Our target is a pyridoxamine 5'-phosphate oxidase N-terminal domain-containing protein from Lactobacillaceae.

Here is its sequence: MTLFEEFIQAARGLVFVATAKDNQPSLRIMGFAADPAKPNVWYLVSQPDAAKLVDLAANDQVAVMTPLNENGARIESNQATMARSNKKWADVQEYFTNPVFAKNHPHADQEVLLELTIHSARLSAYAGDETVTFD

And here is the antibody Fv we start from: VH: QVQLQQPGAELVMPGASVKLSCKASGYTDTSDVTHWVKQRPGEGLEWIGEIVSILDKTNDNQKFKGKATLTVDKSSSTAYMQLSSLTSEDSAVYYCARFIYSVNYYIDSNYWGQGTSVTVSS VL: DIQMTQSPSSLSASLGGKVTITCKASQDIKKYLAWYQHKPGKGPRLLIHYTSRLQPGIPSRFSGSGSGRDYSFSISNLEPVDIATYYCLQEISADTFGAGTKLELK

Backbone model:
């Protein structure tokens, strides 16, 4: 398991996502699951009428940060994009095993499936920091 | 090693309130979820609710709305459940559990208390 | 509320044998189902989450399967330590336990 994959586990399936339109940022916490084959690709869902979808249609650039854990572990990136996924919910539902996600998204199959691609990230911990780049 | 500590027993008067504690030792994780479960004598397990620490959000069994109030004190790694307006129906063993969920795979860690036996005197 | 119908309510089996317990949900629970073991005087013990995912340290003789409304749990090669009451738990909405299955050895 790579260092990046270890930090994904420490995120506990939660990520803060900043979107922007017309120089106006917006921020929220979202649940995610990572692609097991491509750990820098994360799947999320959004209500079809959510304001973040308007932002993303205008600007797919996002900033992300995971919550701190007991070791100070955190993933941060402003080198990431978020867009509507070409996959169907059925293709990714087995990645979302956390029941807290299920309770917050009882109709996930009717939500918009988003794909977050992290191009570069900072991995921070009390023990030290690392930068990782994908592609 | 993580351990959950619950008081062994509480004896309370009808109509009173009681606040049950569930203290974790060994670590603190801001993304944990605390569950509470009830078992009356001779009966099965009944889920009361959960509190998600980082979201500051509860998910509750509607049967216990107004009866049970769930809180956490992150600085002491202690979760609480307050039971109000106690009746004989509230006499039961109450278990707490702390769950840490992993991304994609499984529950990363789960810890259970041994339970608190609450007796509401008649 | 989602109702969970667990069968059977009690079960008697021989050492080394196999048992199967079922739970049926009142609606689709999308595989958000866990199985617990509970022994008197101890806290519940999580065995399986998300239908089939064994918890660390749980022997592979425990298994789970299912989808939609219909779920199964099996123990093979039964041992004396397996004497307990077993519960399913749906986790999609305001968690609900099944009524339990008491396992006894012949």

Every structure and outcome here is a computed prediction; nothing has been measured.

We begin with H:Y27R, L:I92L and L:D95R, a far poorer predicted binder than the starting design. (H: and L: mark the heavy and light chains, each numbered sequentially; target residues have no prefix.) Originally, H:Y27 grazes E70, L:I92 grazes A102 and K103, and L:D95 forms a salt bridge with K103. The candidate cannot be placed reliably, but arginine facing K103 plausibly turns attraction into repulsion. The starting design remains our best so far, the incumbent.

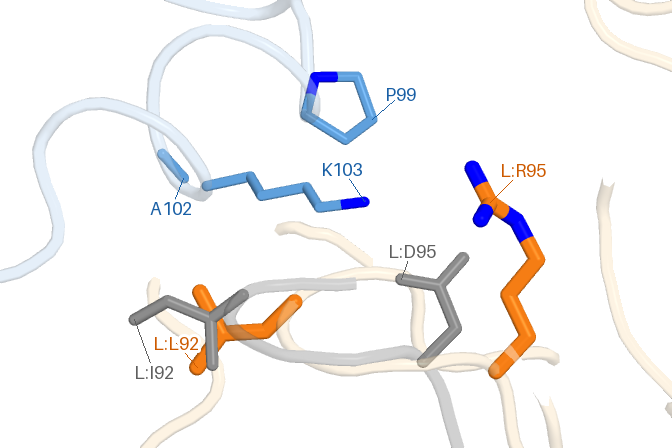
L:D95R and L:I92L near P99, A102 and K103, with old side chains gray, new ones orange and target residues blue. These views use one predicted model apiece and draw its polar contacts as dashes; the text goes by what most predictions agree on, which may be fewer bonds.

Next come H:D29Y, H:I54L and L:A94V, and predicted affinity is lower. In CDR-H1, tyrosine still rests against R12 but cannot make aspartate's salt bridge, a likely cost. H:L54 keeps the contact with P67, while L:V94 loses a faint touch on K103, and H:N59 also leaves that lysine.

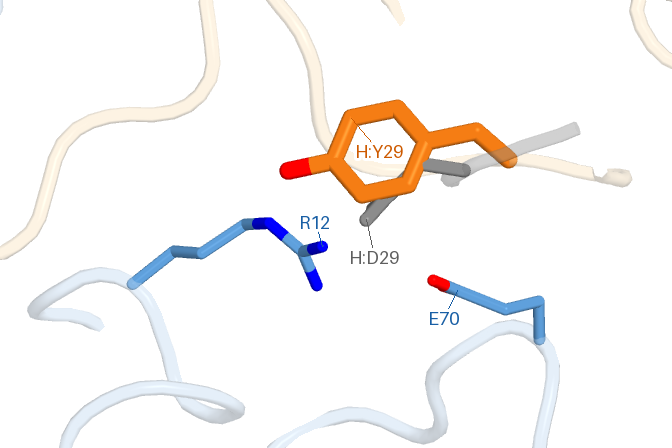
H:D29Y with target residues R12 and E70.

The third candidate carries one mutation, H:V103T, and is a far better predicted binder. In CDR-H3, valine lies against I8, R12, F32 and A33. Threonine is about the same size but swaps a methyl for a hydroxyl. It nestles against I8, Q9, G13 and F32 and hydrogen-bonds to the backbone of I8, R12 and G13, while the loop's own backbone gains bonds to Q9 and T97. Satisfying the target's polar backbone apparently outweighs the losses elsewhere, including the H:D108 salt bridge to R12. This becomes the incumbent.

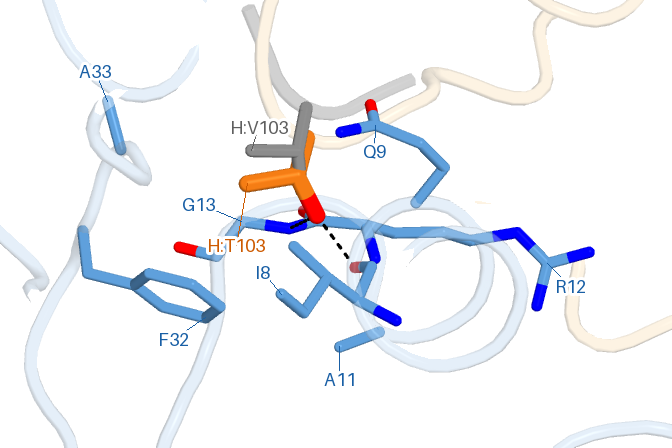
H:V103T among I8, Q9, R12, G13 and F32.

On that background, H:T28I is predicted to weaken binding. This CDR-H1 threonine only brushes E70, and isoleucine makes no lasting contact. A greasy side chain may suit that acidic neighbor less well, though the contacts explain little. We keep threonine.

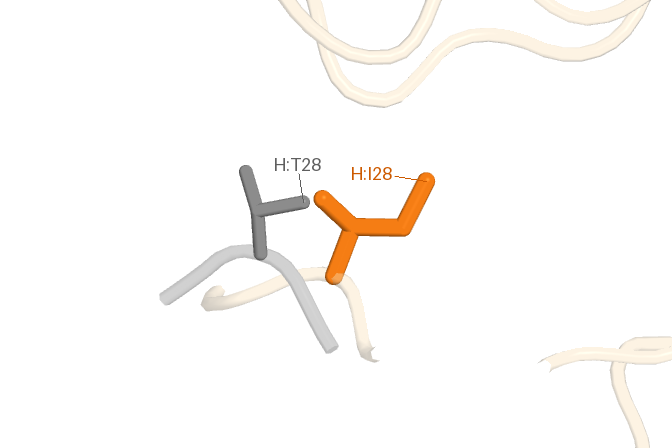
H:T28I, with no target residue close enough to draw.

Now take H:Y105N, L:Y32N and L:Y50N. Predicted affinity is much lower, and no dependable pose emerges. In the incumbent, H:Y105 leans on P36 and Y95, L:Y50 on T97, and L:Y32 on T97, P99 and A102 while bonding to the F96 backbone. Asparagine probably cannot replace those broad aromatic surfaces, though we cannot say which loss matters most.

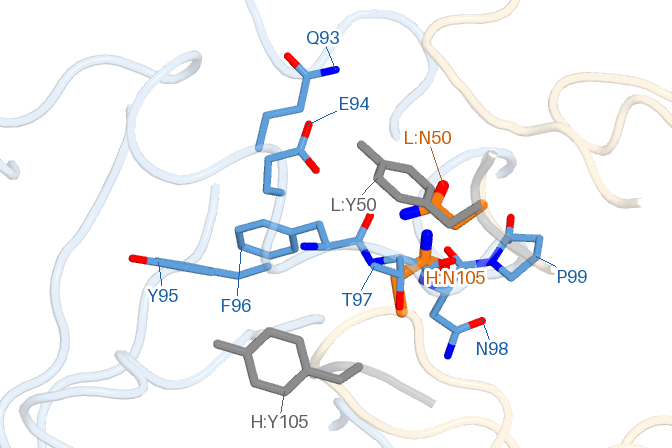
H:Y105N and L:Y50N overlaid on the incumbent's pose, beside Q93 through P99.

Candidate six combines H:N104D, L:K30N and L:R53Y and is predicted to weaken binding greatly. H:N104 touches A34 and bonds to its backbone; aspartate gives that up and lies against Q9, while H:S102 loses its bond to Q9. The light-chain mutations remove salt bridges to D109 and E94, leaving a hydrogen bond to Q93 and a glancing contact with T97. Both the disturbed loop and the lost charge pairs could contribute.

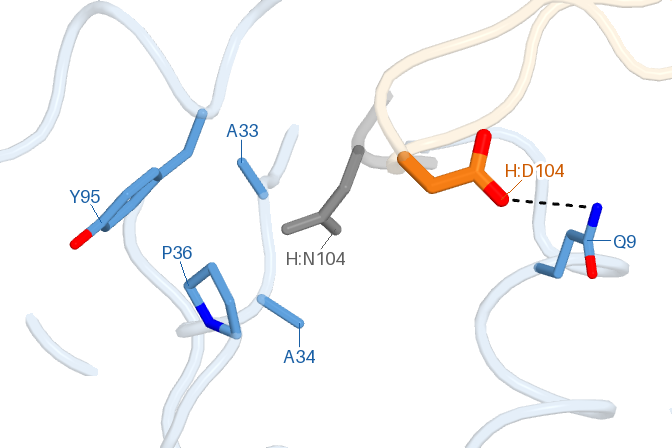
H:N104D with Q9, A34, P36 and Y95.

With H:Y27R, L:S93T and L:D95R, we get a much poorer predicted binder. The incumbent has H:Y27 against E70, L:S93 skimming K103 and L:D95 paired with that lysine; the new contacts are too uncertain to read. Both arginines also appear in our first candidate, which casts suspicion on them without separating their effects.

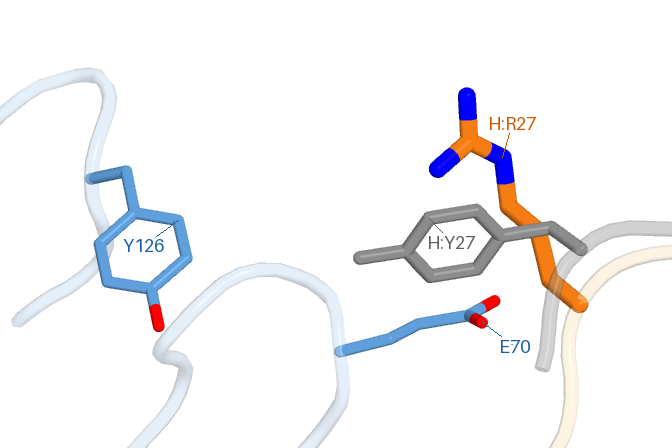
H:Y27R near target E70 and Y126.

What about H:S102F, H:N104S and L:K30P? Predicted affinity is far lower. Phenylalanine lies against Q9 and A10 but lacks the hydroxyl to bond with Q9. H:S104 turns from A34 to Y95, and proline in CDR-L1 gives up the links to P106 and D109. H:T103 also loses its bond to the I8 backbone, suggesting that it depends on its neighbors for positioning.

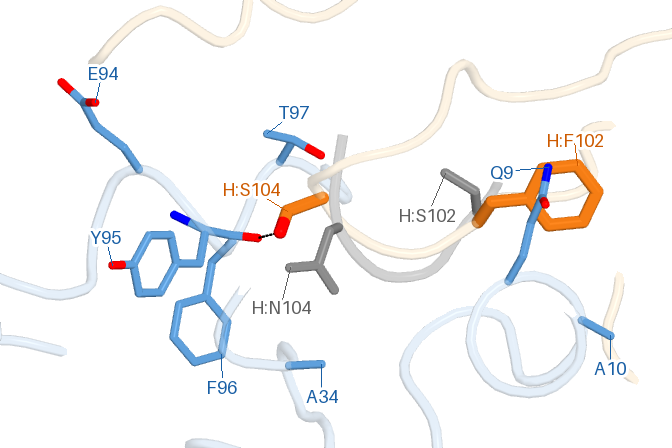
H:N104S and H:S102F with Q9, A10, A34 and Y95.

Candidate nine, with H:I54V, H:Y101K and H:S102F, is a far poorer predicted binder. The shorter H:V54 loses P67 and only skims L14. Lysine abandons tyrosine's place on N98 and P99, and phenylalanine leaves Q9 for R12, N98 and V100. The whole pose moves and H:T103 loses its hold on I8, so the cost seems spread across the interface.

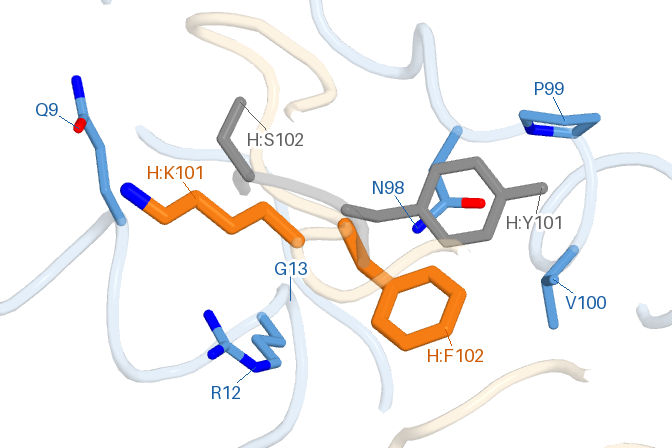
H:Y101K and H:S102F with Q9, R12 and N98 through V100.

Together, H:I54N, H:Y101R and L:Y32L are predicted to weaken binding sharply. In the incumbent, H:I54 covers L14 and P67, and the tyrosines both meet P99 and its neighbors. We have no trustworthy pose for the replacements, but losing nonpolar and aromatic surface against these patches is a reasonable explanation.

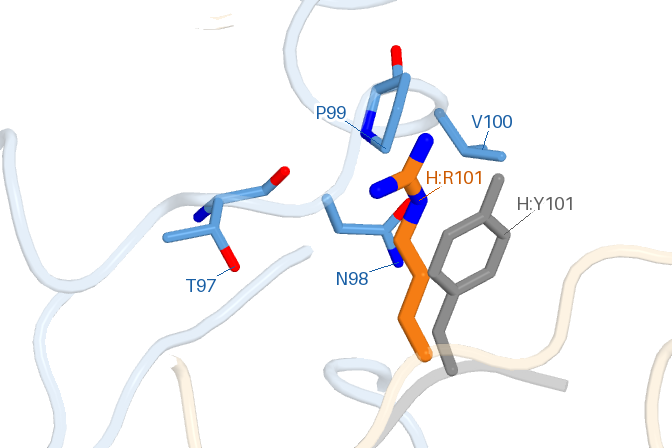
H:Y101R overlaid on the incumbent's pose, beside T97 through V100.

Now we try H:S31N, H:I107V and L:I92Y, and predicted affinity is higher. In CDR-L3, isoleucine only brushes A102 and K103, whereas the longer tyrosine rests on P106 and hydrogen-bonds to its backbone. H:N31 picks up a faint contact with R12, position H:107 has no steady contact either way, and L:K30 loses its salt bridge to D109. Aromatic rings pair well with proline, but no candidate tests this tyrosine alone. All three mutations enter the incumbent.

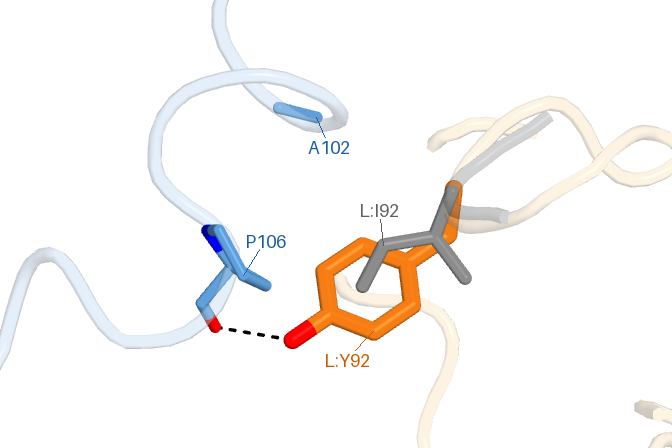
L:I92Y beside A102 and P106.

Adding H:K57Y, H:F99V and H:Y105F gives a better predicted binder. In CDR-H2, tyrosine preserves lysine's hydrogen bond to target N104. H:F105 settles against Q9, where tyrosine only skirts Q9, P36 and T97, and neither residue at H:99 steadily touches the target. H:T103 gains a bond to the Q9 backbone, while H:N59 leaves K103. A better-seated CDR-H3 may be the reason, and we carry all three forward.

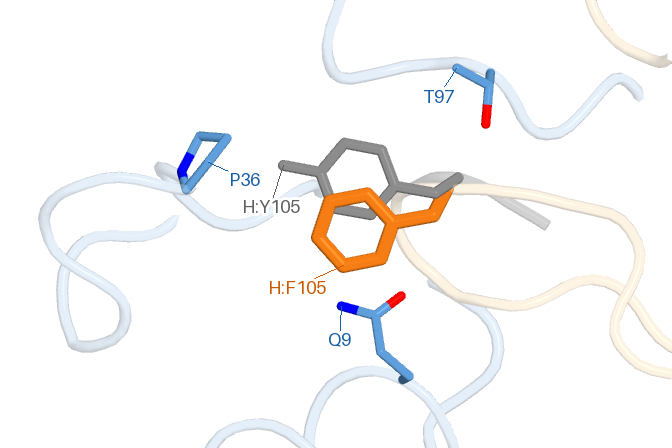
H:Y105F with Q9, P36 and T97.

Candidate thirteen brings H:Y27K, H:V52W and L:R53T, and its predicted affinity is much lower than the new incumbent's. Despite its complementary charge, lysine hardly reaches E70, where tyrosine makes solid contact. Threonine loses arginine's bond to the E94 backbone. Tryptophan keeps valine's contact with V100, but its bulk may displace neighbors, since H:E50 no longer rests against K103 and H:Y57 loses its bond to target N104.

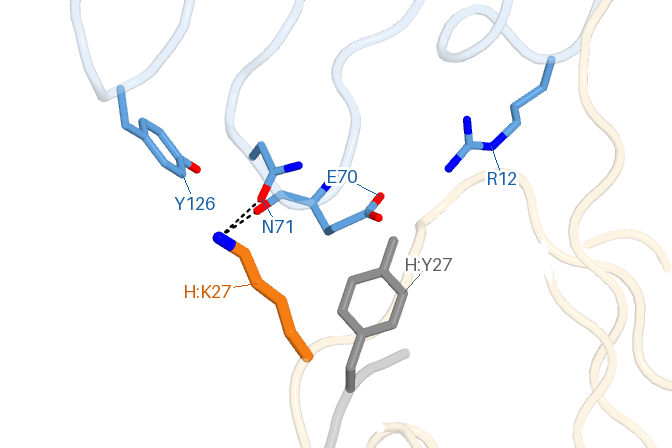
H:Y27K with R12, E70, N71 and Y126.

The combination H:T28N, H:L55S and H:Y101F is predicted to weaken binding greatly. Position H:28 grazes E70 as before. Serine loses leucine's hydrophobic contacts with L14 and I29, and H:I54 comes off L14 too. Phenylalanine keeps N98 and V100 but loses P99. Uncovering the L14 patch is a plausible cause, although the missing tyrosine hydroxyl may also matter.

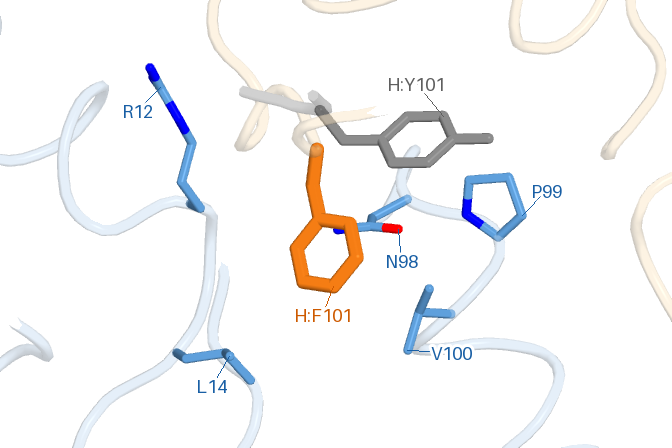
H:Y101F with R12, L14 and N98 through V100.

Consider H:N31S, L:Y32F and L:E91D. This is a far poorer predicted binder, conservative as the mutations look. The restored serine meets R12, and aspartate keeps glutamate's contact with P99. Phenylalanine still covers T97, P99 and A102, but has no hydroxyl for the F96 backbone, and neighboring L:K31 loses its salt bridge to E94. That hydroxyl may help anchor CDR-L1.

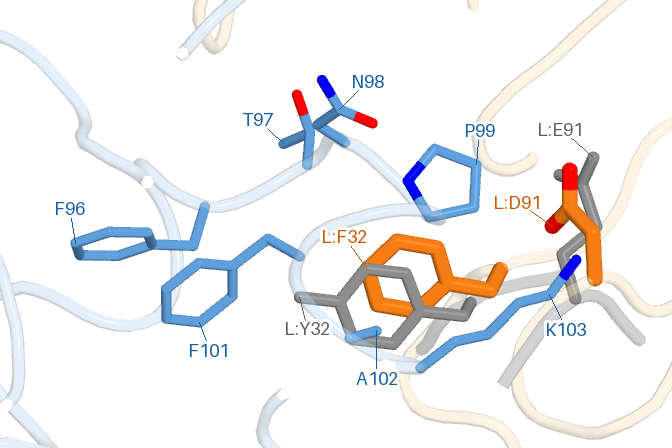
L:Y32F and L:E91D along the target stretch from F96 to K103.

For H:N31F, H:L55I and H:T103I, predicted affinity is far lower. Phenylalanine makes fuller contact than asparagine, covering R12, L14 and P67, but H:I55 loses I29 and only grazes L14. H:I103 retains just the contact with I8 and none of threonine's hydrogen bonds. That fits the earlier valine comparison, where this site appears to favor a hydroxyl, though here the other mutations may share the blame.

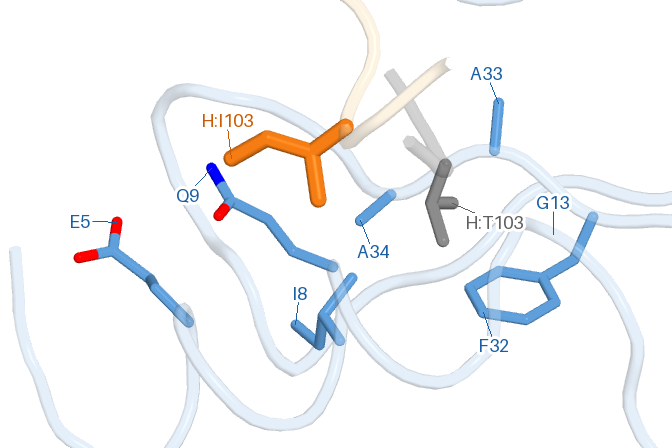
H:T103I among I8, Q9, G13 and F32.

Candidate seventeen pairs the reversions H:Y57K and H:F105Y with L:Y92P, and is a much poorer predicted binder. Lysine still bonds to target N104 and tyrosine still meets Q9, but H:T103 and H:N104 lose hydrogen bonds to Q9. Proline gives up P106 and merely brushes A102 and K103. Losses in both CDR3 loops probably contribute, and the incumbent stands.

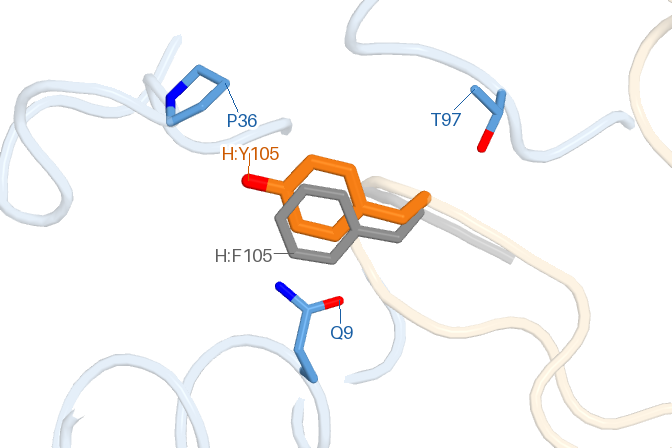
H:F105Y with Q9, P36 and T97.

So our best design is candidate twelve, a far better predicted binder than the start. It carries H:S31N, H:K57Y, H:F99V, H:V103T, H:Y105F, H:I107V and L:I92Y.

Here is its sequence: VH: QVQLQQPGAELVMPGASVKLSCKASGYTDTNDVTHWVKQRPGEGLEWIGEIVSILDYTNDNQKFKGKATLTVDKSSSTAYMQLSSLTSEDSAVYYCARVIYSTNFYVDSNYWGQGTSVTVSS VL: DIQMTQSPSSLSASLGGKVTITCKASQDIKKYLAWYQHKPGKGPRLLIHYTSRLQPGIPSRFSGSGSGRDYSFSISNLEPVDIATYYCLQEYSADTFGAGTKLELK

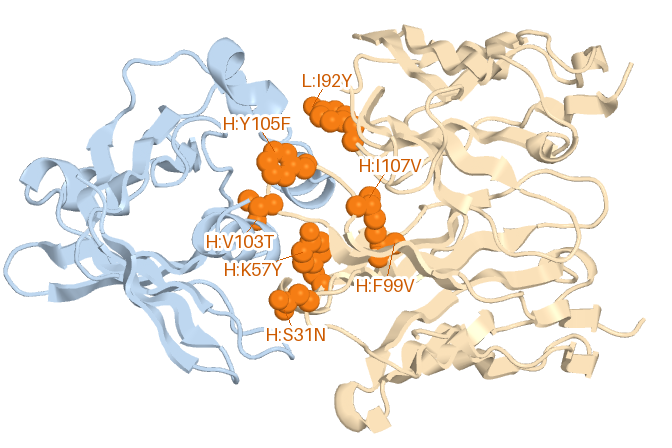
The whole final complex, with the target pale blue, the binder pale orange and side chains that differ from the start as orange spheres.

What does this target want? Most clearly, the predictions favor threonine at H:103, compact and able to hydrogen-bond to the backbone around I8, Q9, R12 and G13. It is the only gain traced to a single mutation. Around it they favor H:S102 and H:N104 as polar partners for Q9 and A34, with aromatic rings at H:101 and H:105.

Elsewhere, on the evidence of grouped mutations, they favor aliphatic side chains at H:54 and H:55 over L14, I29 and P67, and tyrosines at L:32 and L:92, offering both a ring and a hydrogen bond to the target's backbone. Charges are best kept complementary, with H:D29 facing R12, H:E50 and L:D95 facing K103, and L:K31 and L:R53 near E94.

The predictions argue against positive charge opposite K103, bulk at H:102, stripping the aromatics around T97 and P99, and a purely hydrophobic side chain at H:103.